Designing a minibinder for CusF

Methionine, with its flexible, sulfur-bearing side chain, is the signature residue of CusF, a copper and silver efflux protein from Gammaproteobacteria. Here CusF is the target of a 75-residue minibinder.

Target sequence: MVKTSSLAAWGLGLWLAAGTVWAGDAGQALSEGEIRRIDADSQRITLRHGPIENLGMAPMTMRFTLVDGASLEGLAVGDLVRFRAEQRDGAYVVSELQRAD

Starting binder: GPLTEAEVNAIFAGSDPSDPDFVAGLLARYGPQDPELARILRRFRRLFRREGANPRWILEFYEELIRYARRKRAQ

The predicted pose of the binder on its target:
Amino acid sequence: MVKTSSLAAWGLGLWLAAGTVWAGDAGQALSEGEIRRIDADSQRITLRHGPIENLGMAPMTMRFTLVDGASLEGLAVGDLVRFRAEQRDGAYVVSELQRAD
Amino acid sequence: GPLTEAEVNAIFAGSDPSDPDFVAGLLARYGPQDPELARILRRFRRLFRREGANPRWILEFYEELIRYARRKRAQ
């Protein structure tokens, strides 16, 4: 239960514990990163990203596969982006992706 | 002293793990004084050379170094 329901008994339940905390702004904790490589043929993107809190992942550079209609349109290497990363079926995927302003 | 969790996190935040010399650089820097860490680093250098910047190996490498650092802290 550590992750989902277990937890921590500290009183600030808005960051993790509160699965509901994500409901009011579900995409909010979008992660941030810089596009290091685009592999359009395979619909993959390599991001040098900051923390990815929903996965407990520290900042690093990593390749993700785009799913759920996330699009490379208008994006280029060097762009700063906001994105949602998930782990599905043993793969790391990005389901939301947008250029950060 | 031995590689710490904080150092592992700083290394990964400040480096590009897809750089083909990333693991080799760590091996040169940390391997001479730590045979156990050197063996871990040589295994991952071989994997990165064969498979490139595969997300699975990058994360496995990060986790292995975190486990190593935790074992050394607990000793």
């Amino acid at each position: 239960m550590v992750k989902t329901s277990s937890l921590a008994a500290w009183g600030l339940g808005l960051w993790l514990a509160a699965g509901t905390v994500w409901a009011g702004d579900a995409g909010q904790a979008l992660s941030e990163g810089e596009i290091r490589r685009i592999d359009a043929d395979s619909q993959r993107i390599t991001l040098r990203h900051g923390p990815i809190e929903n996965l407990g992942m520290a900042p690093m550079t990593m390749r993700f596969t785009l799913v759920d209609g996330a699009s490379l349109e208008g994006l280029a290497v060097g762009d700063l982006v906001r994105f949602r990363a998930e782990q599905r079926d043993g793969a790391y995927v990005v389901s939301e992706l947008q250029r950060a302003d | 002293g031995p590689l710490t969790e904080a150092e592992v996190n700083a290394i990964f935040a400040g480096s590009d793990p897809s750089d083909p010399d990333f693991v080799a650089g760590l091996l040169a820097r940390y391997g001479p004084q730590d045979p156990e860490l050197a063996r871990i680093l040589r295994r991952f250098r071989r994997l990165f050379r064969r498979e490139g910047a595969n997300p699975r190996w990058i994360l496995e490498f990060y986790e292995e170094l975190i486990r190593y650092a935790r074992r050394k802290r607990a000793q």

All structures and effects below come from computer prediction, and none has been confirmed by experiment. Each trial makes one mutation in the binder and compares the result with the parent, the best design so far. The first parent is the starting binder, which the calculation cannot place reliably on the target.

1. Problem: What does I58L, in the binder's fourth helix, do to predicted binding? Solution: The variant is predicted to bind more weakly, and the parent stays. Leucine keeps the size and nonpolar character of isoleucine but moves the branch away from the backbone. Neither design docks convincingly, so no contact explains the difference.

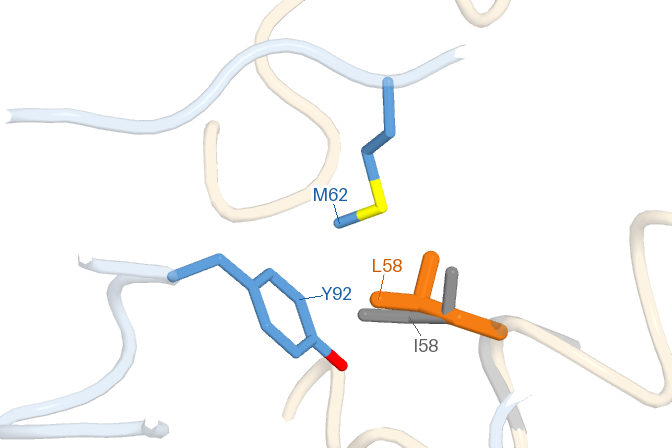
I58L near target M62 and Y92, with the parent laid onto the variant's pose; the old side chain is gray, the new one orange and target residues blue. Each close-up shows one of several predicted models, with close polar atoms joined by dashes; the text counts only contacts that most of the models share.

2. Problem: How does D16E, in the loop after the binder's first helix, compare? Solution: Predicted binding is reduced, and D16 remains. The mutation keeps the negative charge and extends it by one carbon. With both placements uncertain, the cause cannot be traced to the interface.

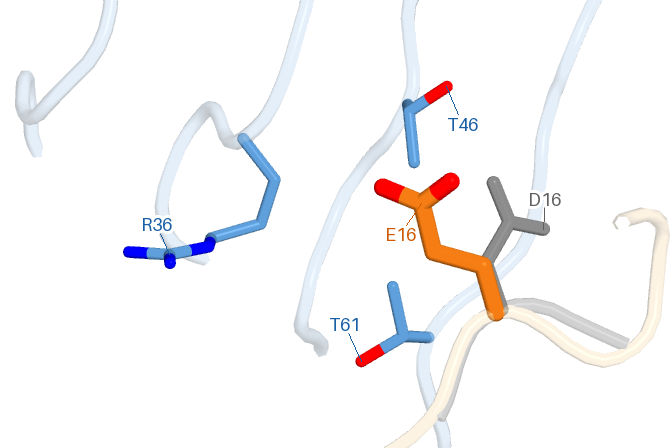
D16E near target R36, T46 and T61, with the parent laid onto the variant's pose.

3. Problem: What is the effect of S15P in the same loop? Solution: The calculation disfavors it, so it is dropped. Proline removes a hydroxyl and restricts the backbone, but again neither design has a dependable binding mode from which to read a reason.

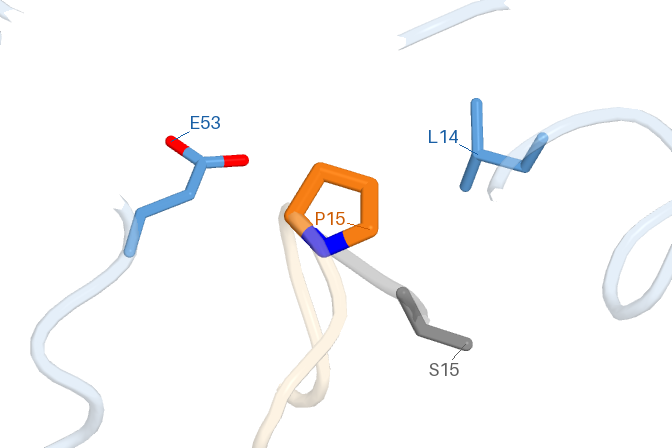
S15P near target L14 and E53, with the parent laid onto the variant's pose.

4. Problem: What follows from P55A, in the loop just before the fourth helix? Solution: The variant is predicted to bind much more tightly and becomes the parent. The binder now settles into a defined position, with its A55 against target Y92. A small methyl group, free of proline's ring, may let this loop fit beside the tyrosine.

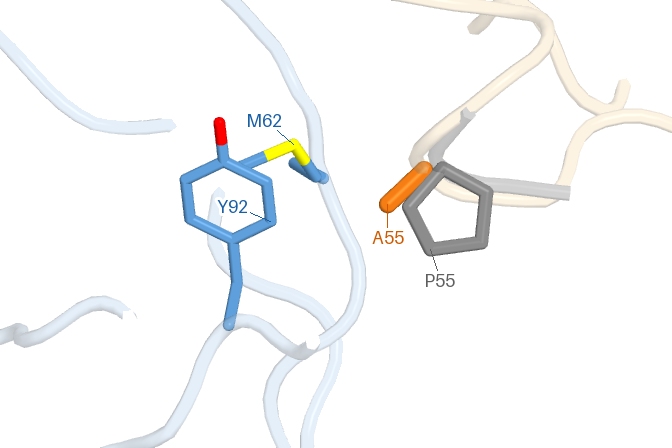
P55A near target M62 and Y92, with the parent laid onto the variant's pose.

5. Problem: How does the design fare with L59Q in the fourth helix? Solution: The predicted effect is strongly negative, and the parent is kept. Binder L59 lies against target M57, M60, M62 and Y92, whereas the glutamine variant has no reliable placement. This largely nonpolar patch probably suits leucine's shape and greasy surface better than a polar amide.

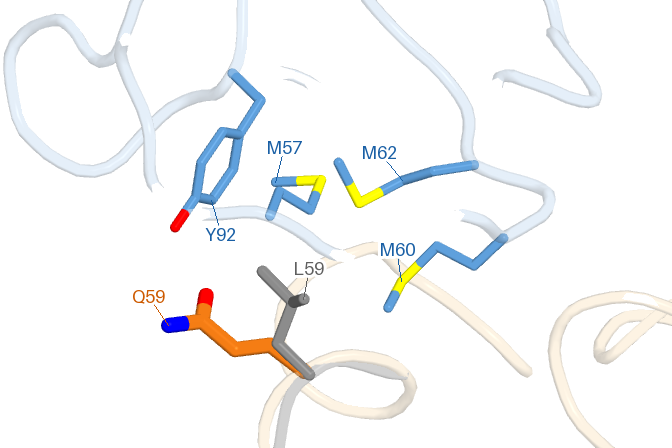
L59Q laid onto the parent's pose, with target M57, M60, M62 and Y92.

6. Problem: And what of L59F at the same position? Solution: Predicted binding falls sharply, so L59 stays. Leucine's fit against the target methionines and Y92 gives way to an uncertain pose. Since phenylalanine is also hydrophobic, size and shape seem to matter here as well as polarity.

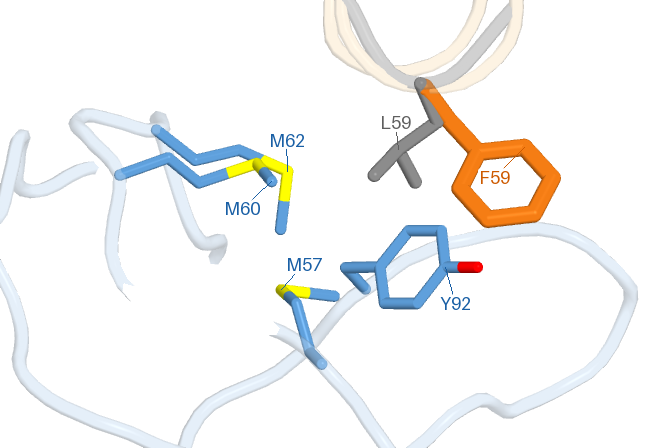
L59F laid onto the parent's pose, with target M57, M60, M62 and Y92.

7. Problem: What does P17T do in the loop after the first helix? Solution: Predicted binding is improved, and the mutation is carried forward. Binder P17 only rests against target T61, while T17 hydrogen-bonds to that residue's backbone through both its own backbone and its side chain. The pose shifts: binder F12 meets target M60, the backbones of binder F12 and A13 bond to target T61, and binder L59 leaves target M57, M60 and M62. Threonine has an NH and a hydroxyl that proline lacks, which plausibly suits the exposed backbone of a target strand.

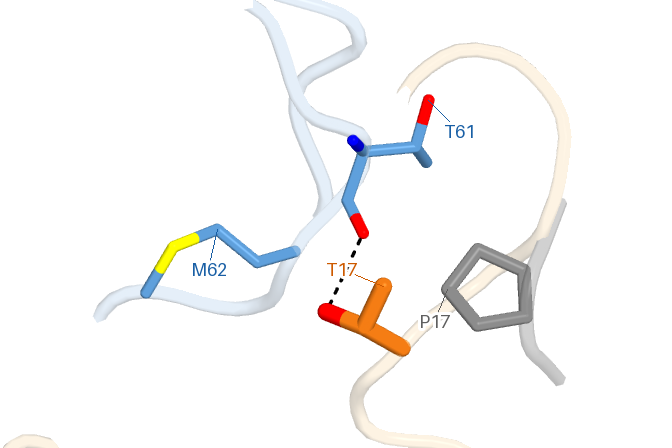
P17T with target T61 and M62.

8. Problem: How does T17V compare with the new parent? Solution: The variant is predicted to bind far more weakly and is set aside. Valine keeps the backbone pairing with target T61 and touches target M62, but loses the side-chain hydrogen bond. Elsewhere, binder A55 gains target Q87 and binder I58 gains target M60, while binder R56 loses target G90. Because valine and threonine are so close in shape, the hydroxyl is probably what matters most.

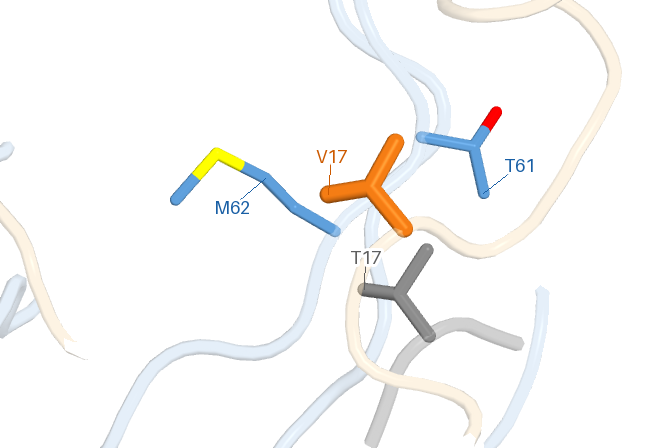
T17V with target T61 and M62.

9. Problem: What happens with A55I, just before the fourth helix? Solution: It is expected to hurt considerably, and A55 is retained. Alanine sits against target Y92, but with isoleucine the binder cannot be placed with confidence. The larger, branched side chain may crowd this spot.

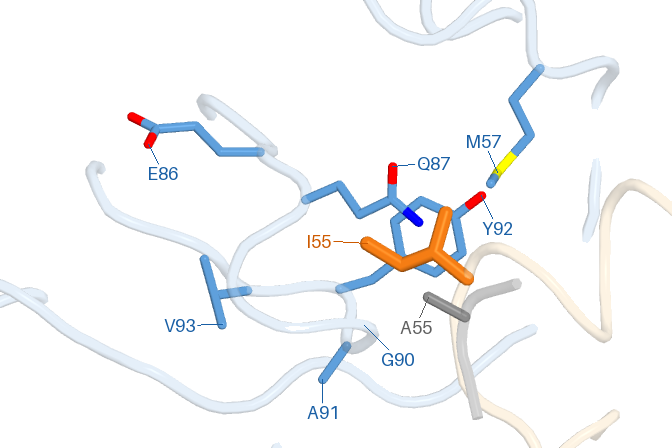
A55I laid onto the parent's pose, with target M57, E86, Q87, G90, A91, Y92 and V93.

10. Problem: What is the predicted effect of F12G in the first helix? Solution: It is strongly negative, leaving the parent in place. Binder F12 covers target M60 and pairs its backbone with target T61, and the glycine variant has no settled pose. Aromatic rings pair well with methionine, so losing this particular fit is a likely cause. Glycine may also loosen the helix.

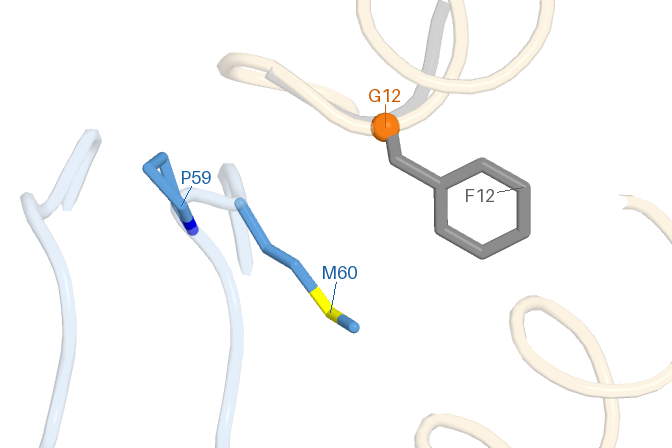
F12G laid onto the parent's pose, with target P59 and M60.

11. Problem: What does A55P, a return to the starting residue, do now that T17 is present? Solution: The calculation disfavors it, and alanine stays. Proline still touches target Y92 and adds target G90. Binder L59 regains target M57, while binder R56 loses target G90. Proline can thus be accommodated in this background, but its rigid ring seems to suit the loop less well than alanine.

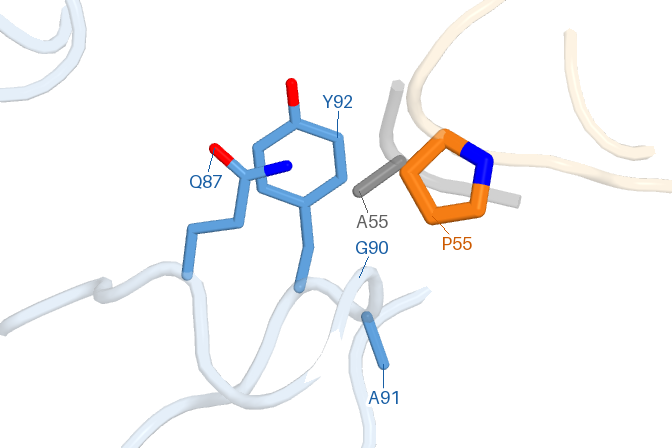
A55P with target Q87, G90, A91 and Y92.

12. Problem: How does S18E, next to binder T17, turn out? Solution: Predicted binding is greatly reduced, so the mutation is discarded. Binder S18 nestles against target R63 and hydrogen-bonds to its backbone, whereas the glutamate variant docks uncertainly. An acid might seem a natural partner for arginine, but reaching the backbone probably calls for a short side chain with a hydrogen-bond donor.

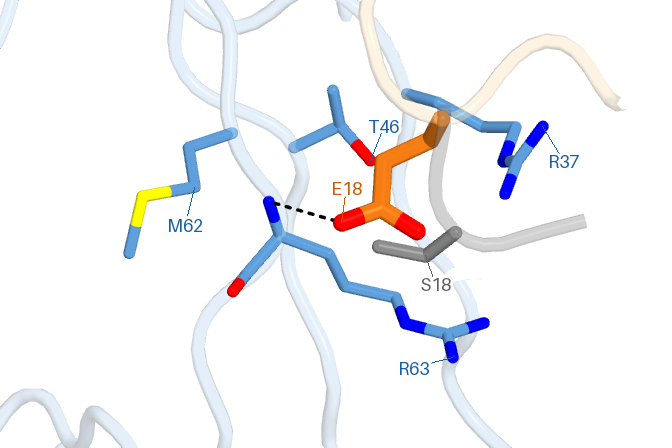
S18E with target R37, T46, M62 and R63.

13. Problem: What does F12Y do in the first helix? Solution: The variant is predicted to bind much more weakly, and F12 remains. The parent's contacts with target M60 and T61 give way to an unreliable pose. Tyrosine adds only a hydroxyl, so together with the glycine result this suggests that the site wants a ring with no polar tip.

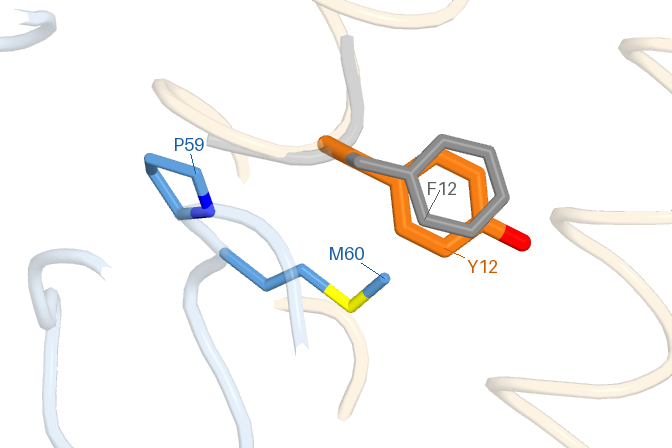
F12Y with target P59 and M60.

14. Problem: What about Y62F in the fourth helix? Solution: It is strongly disfavored by the calculation and is not kept. Binder Y62 lies against target A58 and M60, while phenylalanine holds only M60, and binder R56 also loses target G90. No hydrogen bond to the target is seen for the hydroxyl, so its role may be to extend or position the ring.

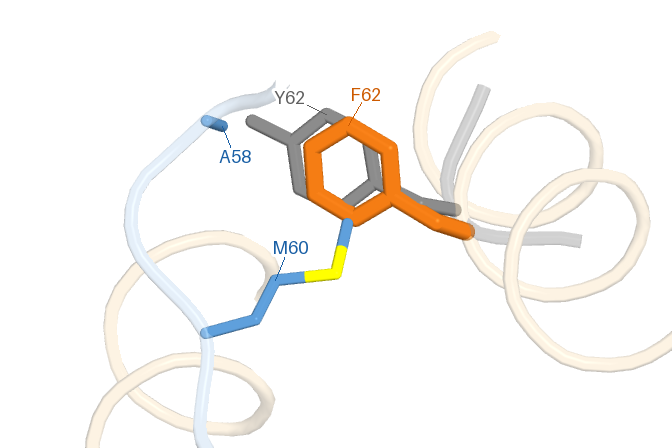
Y62F with target A58 and M60.

15. Problem: How does N54Q, in the loop before the fourth helix, affect the design? Solution: Predicted binding drops steeply, and the parent stands. Binder N54 hydrogen-bonds to the backbone of target G90, but glutamine finds no lasting partner on the target. Binder L59 gains target M57, M60 and Y92 without making up the loss. The extra carbon probably puts the amide out of position.

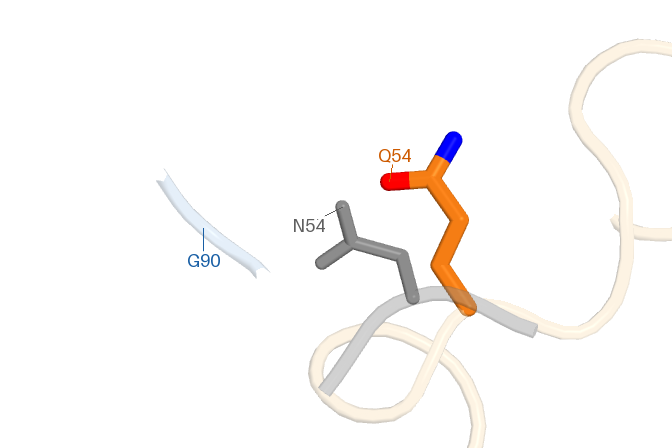
N54Q with target G90.

16. Problem: What comes of D16V in the loop after the first helix? Solution: The predicted effect is large and negative, so D16 is kept. Aspartate only grazes target T46, T61 and M62, yet the valine variant loses its defined placement. Such light contacts do not explain the result. Since glutamate also fares worse in trial 2, the short aspartate may help shape the loop.

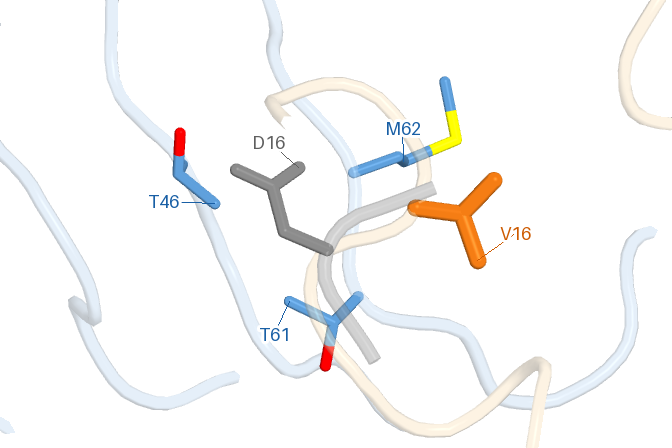
D16V laid onto the parent's pose, with target T46, T61 and M62.

17. Problem: What does S15E do, one residue earlier? Solution: It is expected to help, and this variant becomes the parent. Serine and glutamate both merely brush target T61, so the contacts offer no explanation. An influence on loop shape or longer-range electrostatics is possible, but remains a guess.

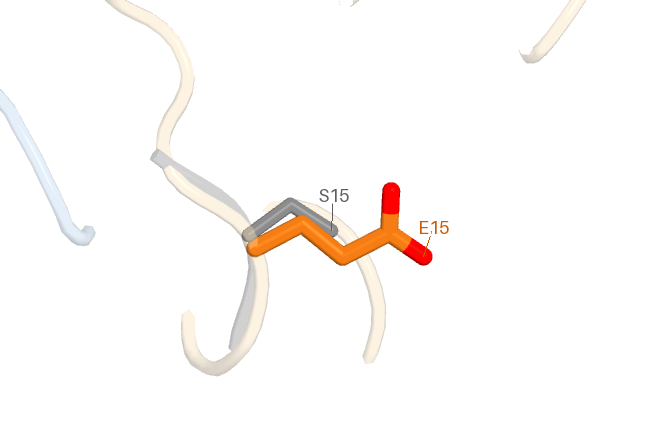
S15E, with no target residue close enough to be drawn.

18. Problem: How does E63Q in the fourth helix compare? Solution: Predicted binding is essentially unchanged, and the parent is retained. Neither side chain makes a persistent contact with the target, which fits the small consequence of removing the charge.

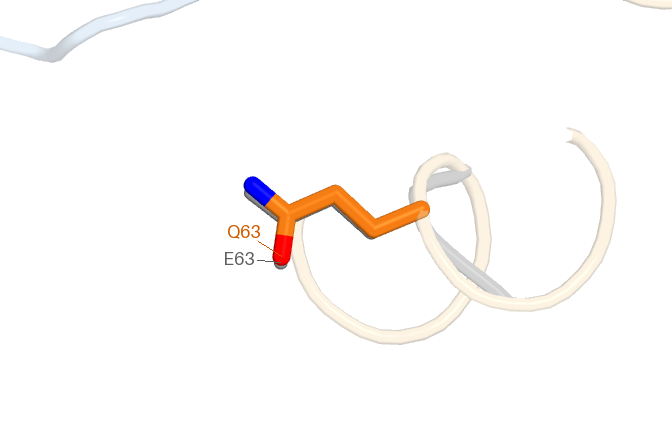
E63Q, with no target residue close enough to be drawn.

19. Problem: What does A55I do in the parent that now carries E15? Solution: Predicted binding is again greatly reduced, and A55 stays. Alanine here only skims target G90 and Y92, yet isoleucine leaves the binder without a trustworthy pose. Alanine's value probably lies more in taking little room than in the contact it makes.

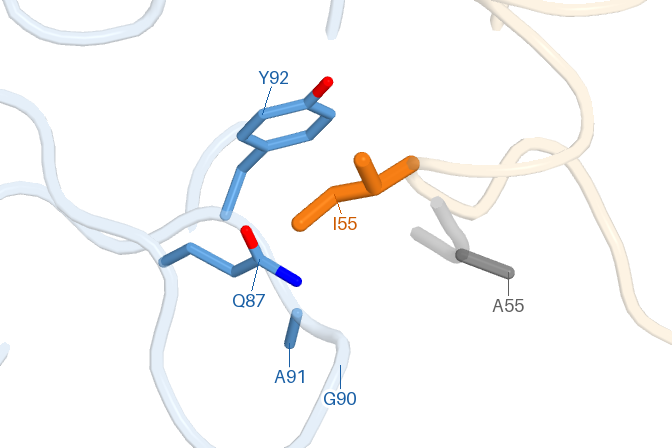
A55I with target Q87, G90, A91 and Y92.

The best design is the one from trial 17, carrying S15E, P17T and P55A. It is predicted to bind far more tightly than the starting binder, and its interface is modelled with confidence.

Final binder: GPLTEAEVNAIFAGEDTSDPDFVAGLLARYGPQDPELARILRRFRRLFRREGANARWILEFYEELIRYARRKRAQ

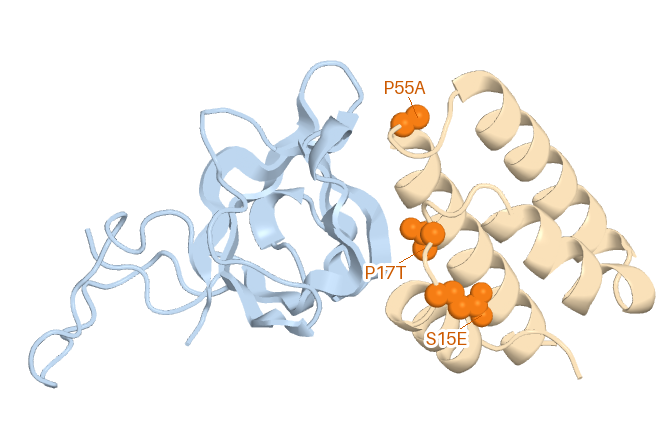
The whole final complex, with the target pale blue, the binder pale orange and the side chains that differ from the start as orange spheres.

What does CusF want from a binder? The predictions favor hydrogen bonds along the target strand from M60 to R63. Binder F12 and A13 bond to target T61 through their backbones, while the small hydroxyl side chains of binder T17 and S18 reach the backbone of target T61 and R63. Proline or valine at binder position 17, and glutamate at 18, are disfavored.

Around this strand, the predictions favor closely matched packing. Binder F12 and Y62 both meet target M60, and neither tolerates the swap between phenylalanine and tyrosine. Binder Y62 also touches target A58, binder A13 touches target P59, and binder I58 rests against target Y92. Leucine at binder position 59 is preferred to glutamine or phenylalanine, though that comparison predates the shift in pose.

In the binder's loops, the calculation favors alanine at 55 over proline and especially isoleucine, and asparagine at 54 over glutamine, although neither position is among the main final contacts. It also favors aspartate at 16 and glutamate at 15, for reasons the contacts leave open. Above all, the predictions argue against adding bulk at binder positions 18, 54 and 55 or removing the hydroxyls at 17 and 62.